Designing a minibinder for the Ras-associating domain of Rap guanine nucleotide exchange factor 2

An exposed β-sheet poses a mixed chemical problem: nonpolar side chains lie beside charged and polar groups, which are costly to bury without partners. The site on the Ras-associating domain of human Rap guanine nucleotide exchange factor 2 is such a surface, with flanking loops. All structures and binding effects here come from computer prediction, not laboratory measurement.

Target sequence: PDQVLRVFKADQQSRYIMISKDTTAKEVVIQAIREFAVTATPDQYSLCEVSVTPEGVIKQRRLPDQLSKLADRIQLSGRYYLKNNME

Starting binder, a helical protein of 64 residues: SKRLMSTKQLKVKIKAEVKKKNPDYELKESYRIALNIFRKNGVEDLQERLDIFFEVWMSLLGEQ

Structure prediction before any mutation:
């Protein structure tokens, strides 16, 4: 079933993005840009993830544009944000 | 060349050079601040640690 992904911006605002099994990180960026009403092209932003391992290691990474199956990652309690590539 | 740069252009170049020397400063600072909070407040829950780190990280990103 479809899920929602909460995507943050640096100013602490967030929007909920509908995702499915095949939704890619780039598609989330495109939709987040629309939801935040940001004047930008999708190439200017990346979807980034912060997660924690069972061992307690906190990891931050930029998700590749073609990465899909984001719903599986949500169940691992990640946090997601939109990052301007120029910052 | 520097001879042709305005003050505004010079400031942009200086910021770029600082970023080159300290490429992950905000991220590293976020870990440092969060780890200190975890230690001082006895935060052991992993979800709570993640939320605290994320809030600190987003705050430092917003200051850029």
């Amino acid at each position: 079933p479809d899920q929602v992904l909460r995507v943050f911006k640096a100013d602490q605002q967030s929007r909920y993005i509908m995702i499915s099994k095949d939704t890619t990180a780039k598609e989330v960026v495109i939709q987040a840009i629309r939801e935040f009403a940001v004047t930008a092209t999708p190439d200017q932003y990346s979807l980034c993830e912060v997660s924690v391992t069972p061992e307690g290691v906190i990891k931050q990474r930029r998700l590749p544009d073609q990465l899909s199956k984001l719903a599986d990652r949500i169940q691992l309690s990640g946090r997601y944000y939109l990052k301007n590539n120029m910052e | 060349s520097k001879r042709l740069m305005s003050t505004k252009q010079l400031k942009v170049k200086i910021k770029a050079e600082v970023k080159k020397k300290n490429p992950d400063y905000e991220l590293k600072e976020s870990y440092r601040i969060a780890l200190n909070i975890f230690r001082k407040n006895g935060v052991e829950d992993l979800q709570e640690r993640l939320d605290i780190f994320f809030e600190v990280w987003m705050s430092l990103l917003g200051e850029q």

Each trial mutates the best design so far. Residues belong to the binder unless marked as the target's.

What happens when Asp51, salt-bridged to target Arg79, changes to Glu, and Glu55, without a steady contact, changes to Gln? This pair in helix 3 is predicted to be strongly deleterious. No reliable pose emerges, and the trial cannot separate the two mutations.

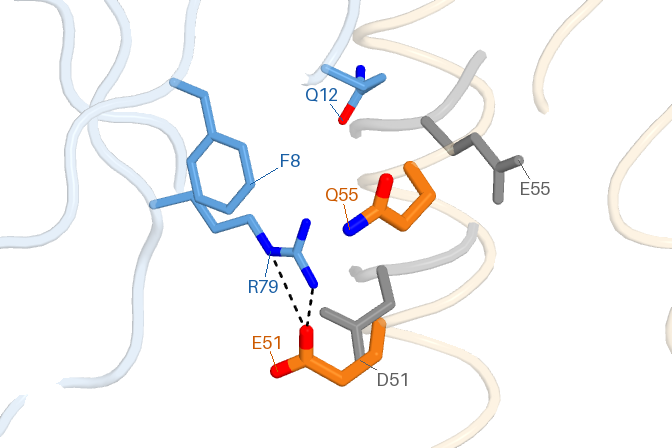
Asp51 to Glu and Glu55 to Gln, with old side chains gray, new ones orange, and target Phe8, Gln12 and Arg79 blue. In every panel, a dashed line is a polar contact in that particular model; the text goes by what most predictions agree on, which may be fewer bonds.

Lys19 in helix 1 hydrogen-bonds to the backbone of target Glu87, and Leu27 in helix 2 touches target Gln60. What if both become Tyr? The prediction is strongly deleterious, with no dependable complex. The rings may be too bulky, but neither is tested alone.

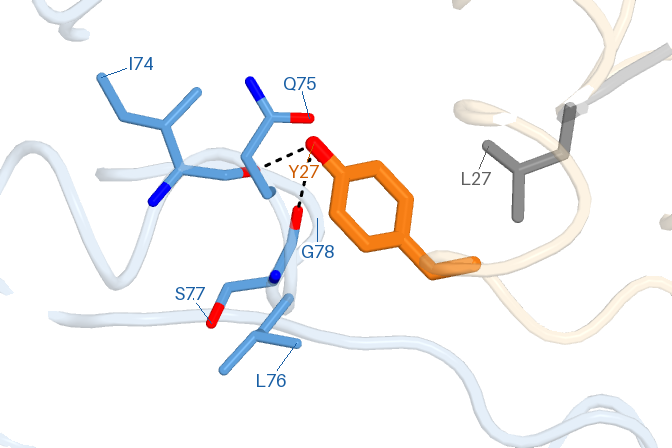
Leu27 to Tyr, with the old binder overlaid on the new pose, near target residues Ile74 through Gly78.

How does Leu46 to Met fare in helix 3, where leucine rests against target Val52, Pro54 and Gly56? It is predicted to be deleterious. Methionine keeps only the first two contacts, and Leu50 loses target Val52. Branched leucine may fit this turn better than a flexible chain.

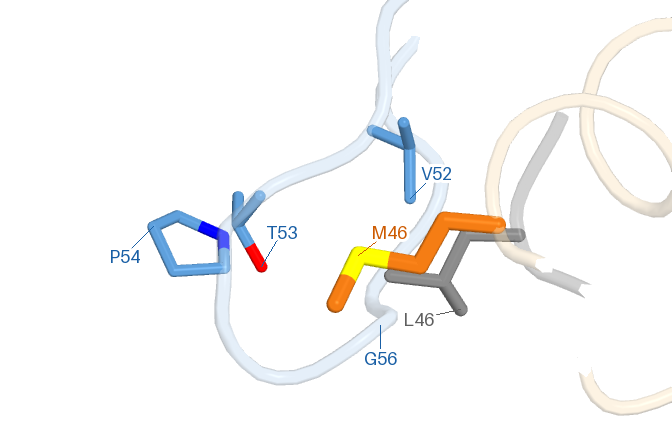
Leu46 to Met beside target Val52, Thr53, Pro54 and Gly56.

Phe38 in helix 2 touches target Ile58, and Gln47 in helix 3 hydrogen-bonds to target Ser77. What follows from Phe38 to Tyr with Gln47 to His? Together they are predicted to be neutral and are not kept. Both interactions survive, suggesting that the replacements do similar jobs.

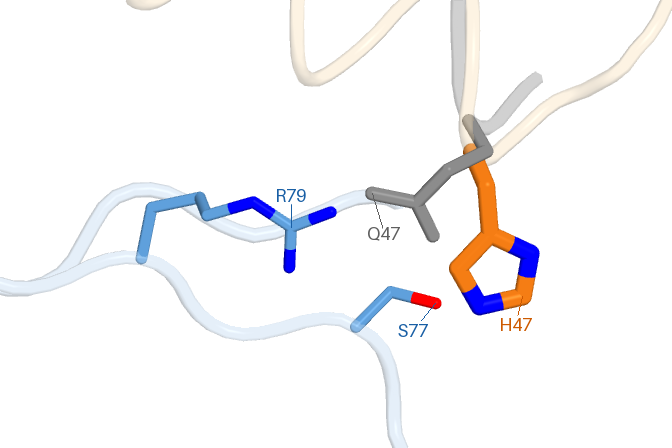
Gln47 to His beside target Ser77 and Arg79.

What does Gly62 to Phe do near the end of helix 3, where glycine only grazes target Ala10? The predicted effect is neutral, and glycine stays. The ring meets target Ala10 and Asp11, but Leu27 and Trp57 lose target Gln60, perhaps offsetting that gain.

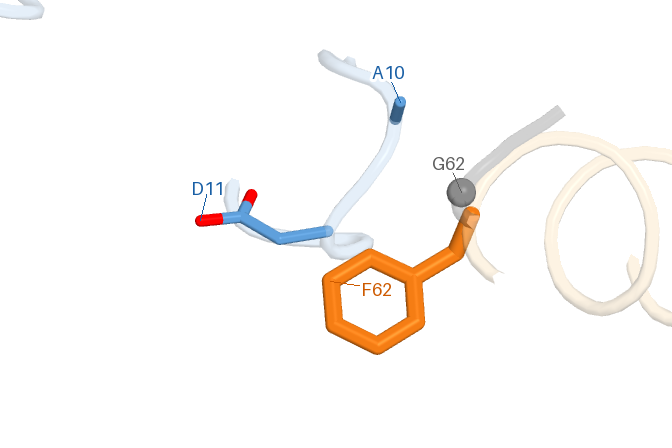
Gly62 to Phe beside target Ala10 and Asp11.

What about Asp51 to Glu alone, at the salt bridge with target Arg79? This is predicted to be slightly deleterious. The bridge persists, so the longer chain may simply fit less neatly. The first trial's larger loss therefore seems to involve Glu55 to Gln, alone or in combination.

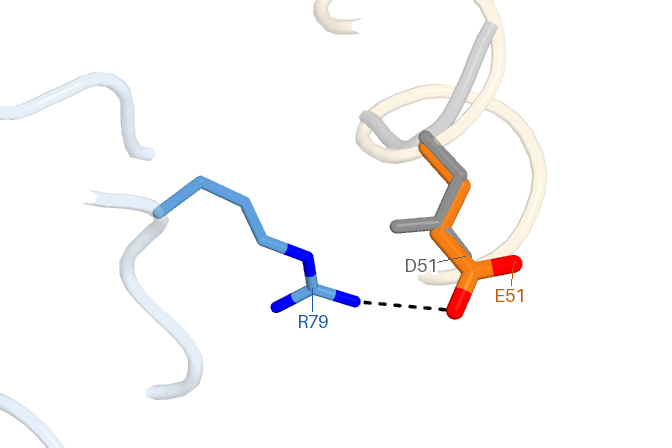
Asp51 to Glu beside target Arg79.

In helix 3, Arg49 brushes target Ile58 and Leu61 lies against target Tyr81. How do Arg49 to Ala and Leu61 to Lys fare? They are predicted to be strongly deleterious, leaving the binder's placement uncertain. Swapping a nonpolar contact for a charge could be costly, though losing the arginine may also matter.

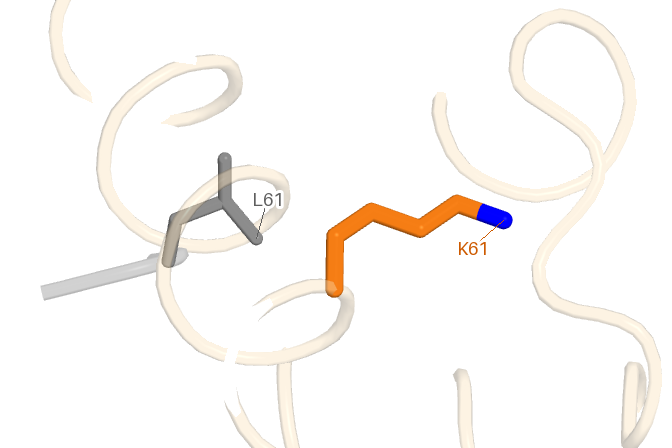
Leu61 to Lys, with the old binder overlaid on the new pose and no target residue near enough to draw.

Trp57 in helix 3 touches target Gln60 and Tyr81, hydrogen-bonding to the latter, while Ser59 skims target Gln12. What comes of Trp57 to Tyr with Ser59 to His? The pair is predicted to be beneficial and gives the new best design so far. Tyr57 keeps the hydrogen bond and sits against target Val50 and Tyr81, while His59 stays peripheral. The smaller ring may suit this pose, but neither mutation is isolated.

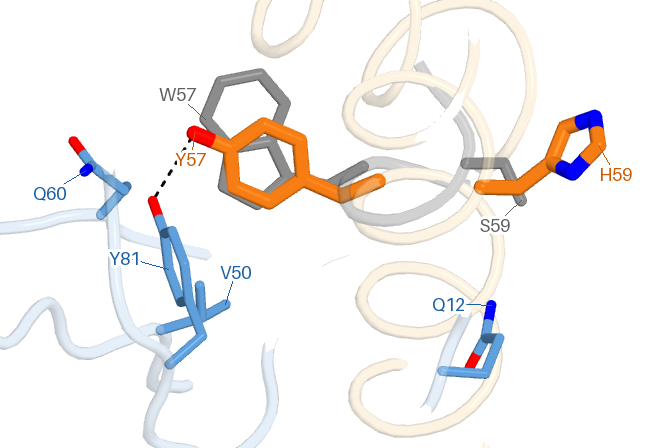
Trp57 to Tyr and Ser59 to His with target Gln12, Val50, Gln60 and Tyr81.

Lys20 in helix 1 has no lasting target contact, and His59 scarcely reaches target Gln12. What do Lys20 to Ala and His59 to Ser bring? Predicted to be beneficial, both are carried forward. Ser59 settles against target Gln12, and the pose shifts: Leu27 gains target Ile58 and Lys59, Gln47 hydrogen-bonds to target Arg79, and Phe38 leaves target Ile58. Ala20 has no steady contact either, so any contribution is presumably indirect.

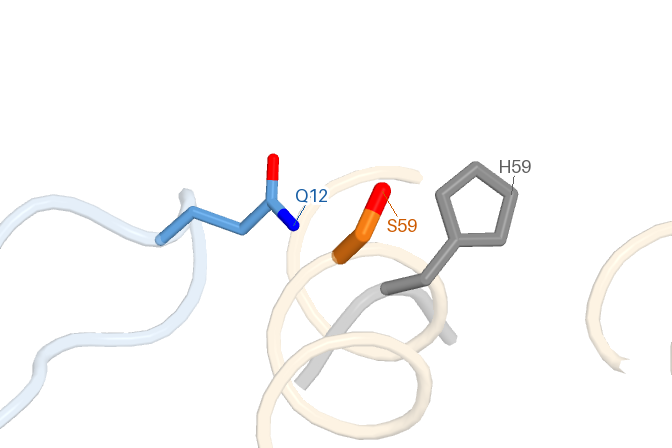
His59 to Ser beside target Gln12.

Phe54, midway along helix 3, nestles among target Phe8, Val50, Arg79 and Tyr81. What does Phe54 to Glu do? It is predicted to be strongly deleterious, and no trustworthy pose remains. Despite the nearby arginine, a carboxylate probably cannot replace a ring in such nonpolar surroundings.

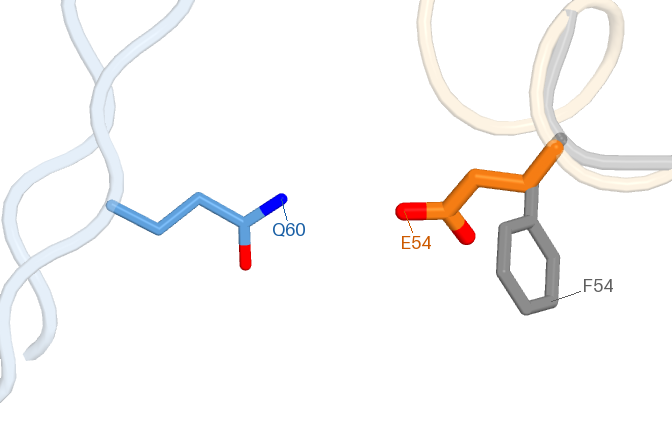
Phe54 to Glu, with the old binder overlaid on the new pose, near target Gln60.

How does Leu27 to Val fare, now that leucine spans target Ile58, Lys59 and Gln60? The predicted effect is strongly deleterious. Valine only brushes target Ile58 and Gln60, and the binder shifts, suggesting that this side chain is too short.

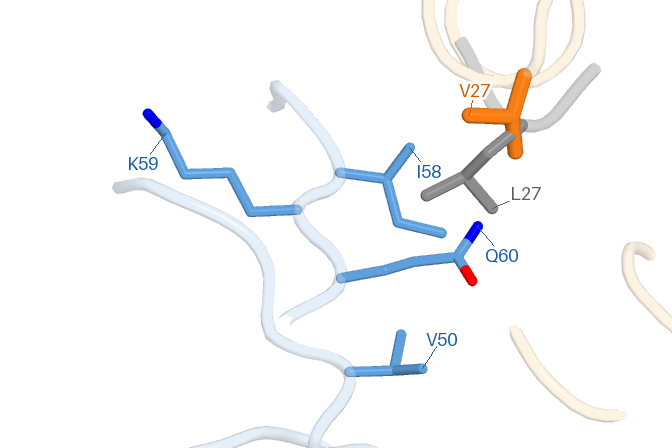
Leu27 to Val with target Val50, Ile58, Lys59 and Gln60.

In the best design so far, Tyr57 no longer holds a steady target contact. What follows from Tyr57 to Trp? This reversal is predicted to be beneficial and is kept. Tryptophan lies against target Tyr81, its larger ring probably reaching what tyrosine misses in the shifted pose.

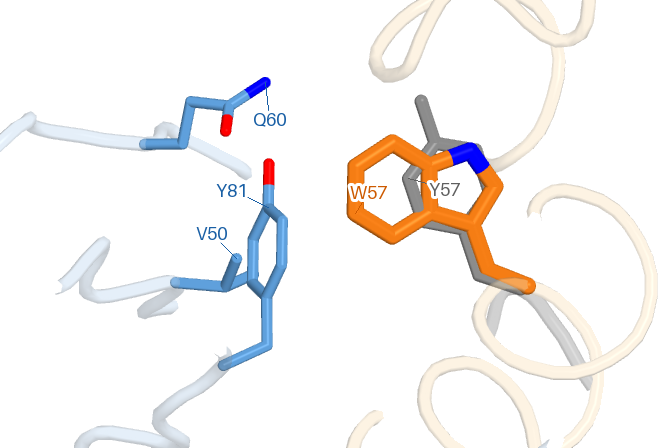
Tyr57 to Trp with target Val50, Gln60 and Tyr81.

With Leu27 on target Ile58, Lys59 and Gln60, and Ser59 on target Gln12, what do Leu27 to Ile and Ser59 to Asp change? The combination is predicted to be neutral and is set aside. Ile27 touches target Val50, Ile58 and Gln60, and Asp59 retains target Gln12. Isoleucine plausibly supplies enough nonpolar bulk, though opposing effects could cancel.

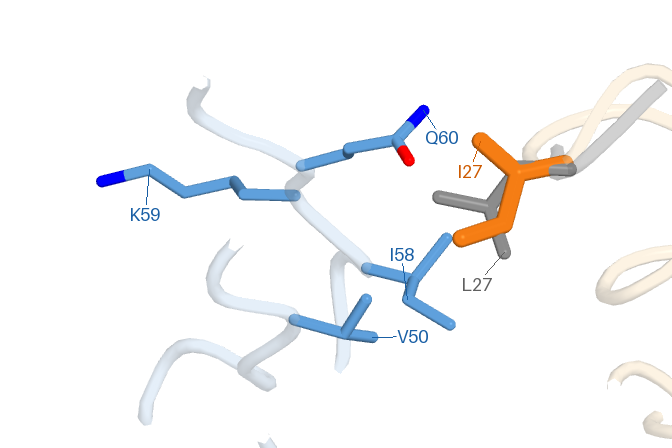
Leu27 to Ile with target Val50, Ile58, Lys59 and Gln60.

Phe53 in helix 3 leans on target Ile58, while Gly62 grazes target Ala10 and Asp11. What of Phe53 to Leu with Gly62 to Phe? They are predicted to be strongly deleterious. Both replacements touch those same partners, but Met58 loses target Phe8 and its backbone hydrogen bond to target Asp11. The earlier neutral result for Phe62 casts suspicion on Leu53, although the design and pose have since changed.

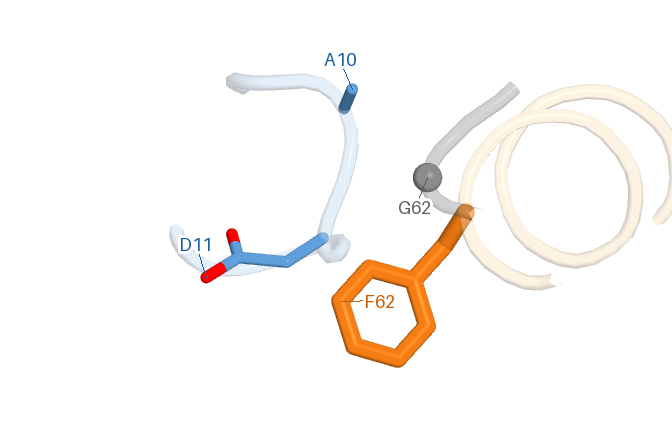
Gly62 to Phe beside target Ala10 and Asp11.

What does Leu27 to Asp do at the contact with target Ile58, Lys59 and Gln60? It is predicted to be strongly deleterious. Aspartate touches target Ile58 and hydrogen-bonds to target Gln60, but that probably cannot repay the lost nonpolar surface and the cost of partly burying a charge.

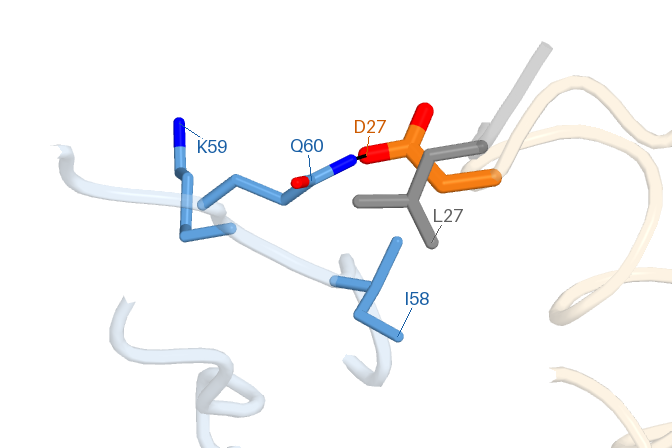
Leu27 to Asp with target Ile58, Lys59 and Gln60.

Leu46 touches target Pro54 and Gly56, while Met58 contacts target Phe8, Gln12 and Tyr81 and shares a backbone hydrogen bond with target Asp11. How do Leu46 to Trp and Met58 to Gln fare? The prediction is strongly deleterious, with no credible pose. Crowding at 46, added polarity at 58, or both could be responsible.

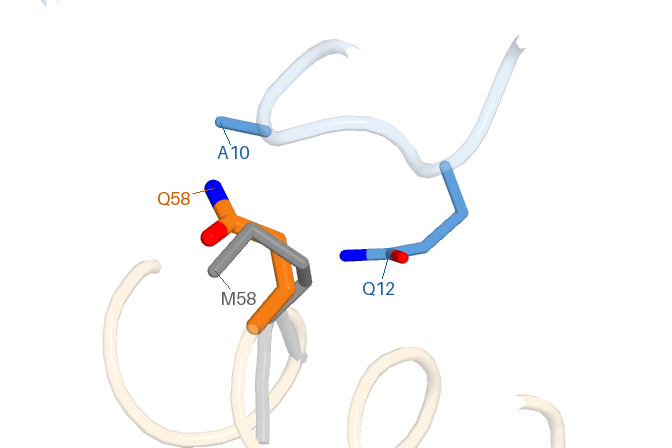
Met58 to Gln, with the old binder overlaid on the new pose, near target Ala10 and Gln12.

The best design overall comes from the Tyr57 to Trp trial: SKRLMSTKQLKVKIKAEVKAKNPDYELKESYRIALNIFRKNGVEDLQERLDIFFEVWMSLLGEQ

Its modelled interface is confident, and it is predicted to be far better than the start. Because positions 57 and 59 both revert, the only net mutation is Lys20 to Ala. Direct contacts do not explain this gain; alanine may stabilize helix 1 or alter how the helices sit together.

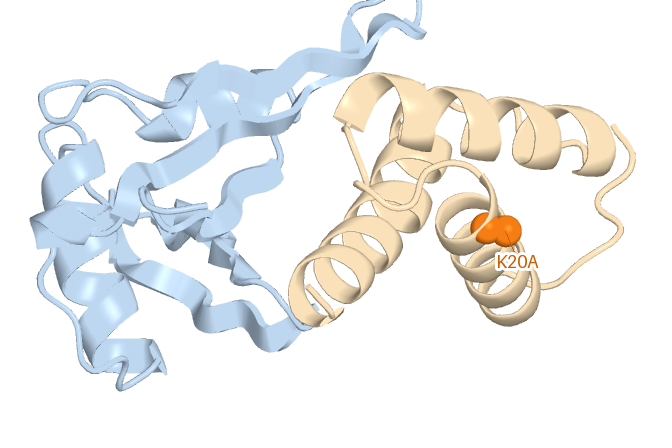
The final complex, with the target pale blue, the binder pale orange and Lys20 to Ala as orange spheres.

The predictions favor a nonpolar face on helix 3: Phe54 among target Phe8, Val50, Arg79 and Tyr81, flanked by Leu46 at the target's turn, Leu50 on target Val52, Phe53 on target Ile58, and Trp57 and Met58 on target Tyr81. The preferred ring at 57 appears to depend on the pose. Helix 2 covers target Ile58 with Tyr31 and a leucine-sized nonpolar residue at 27. Asp51 and Gln47 give target Arg79 polar partners, and alanine is favored over lysine at 20, outside the interface.

The predictions disfavor valine or aspartate at 27, methionine at 46 and an acidic side chain at 54. Paired mutations also suggest caution, less certainly, about shrinking Phe53, replacing Glu55, enlarging Leu46 or making positions 58 and 61 polar.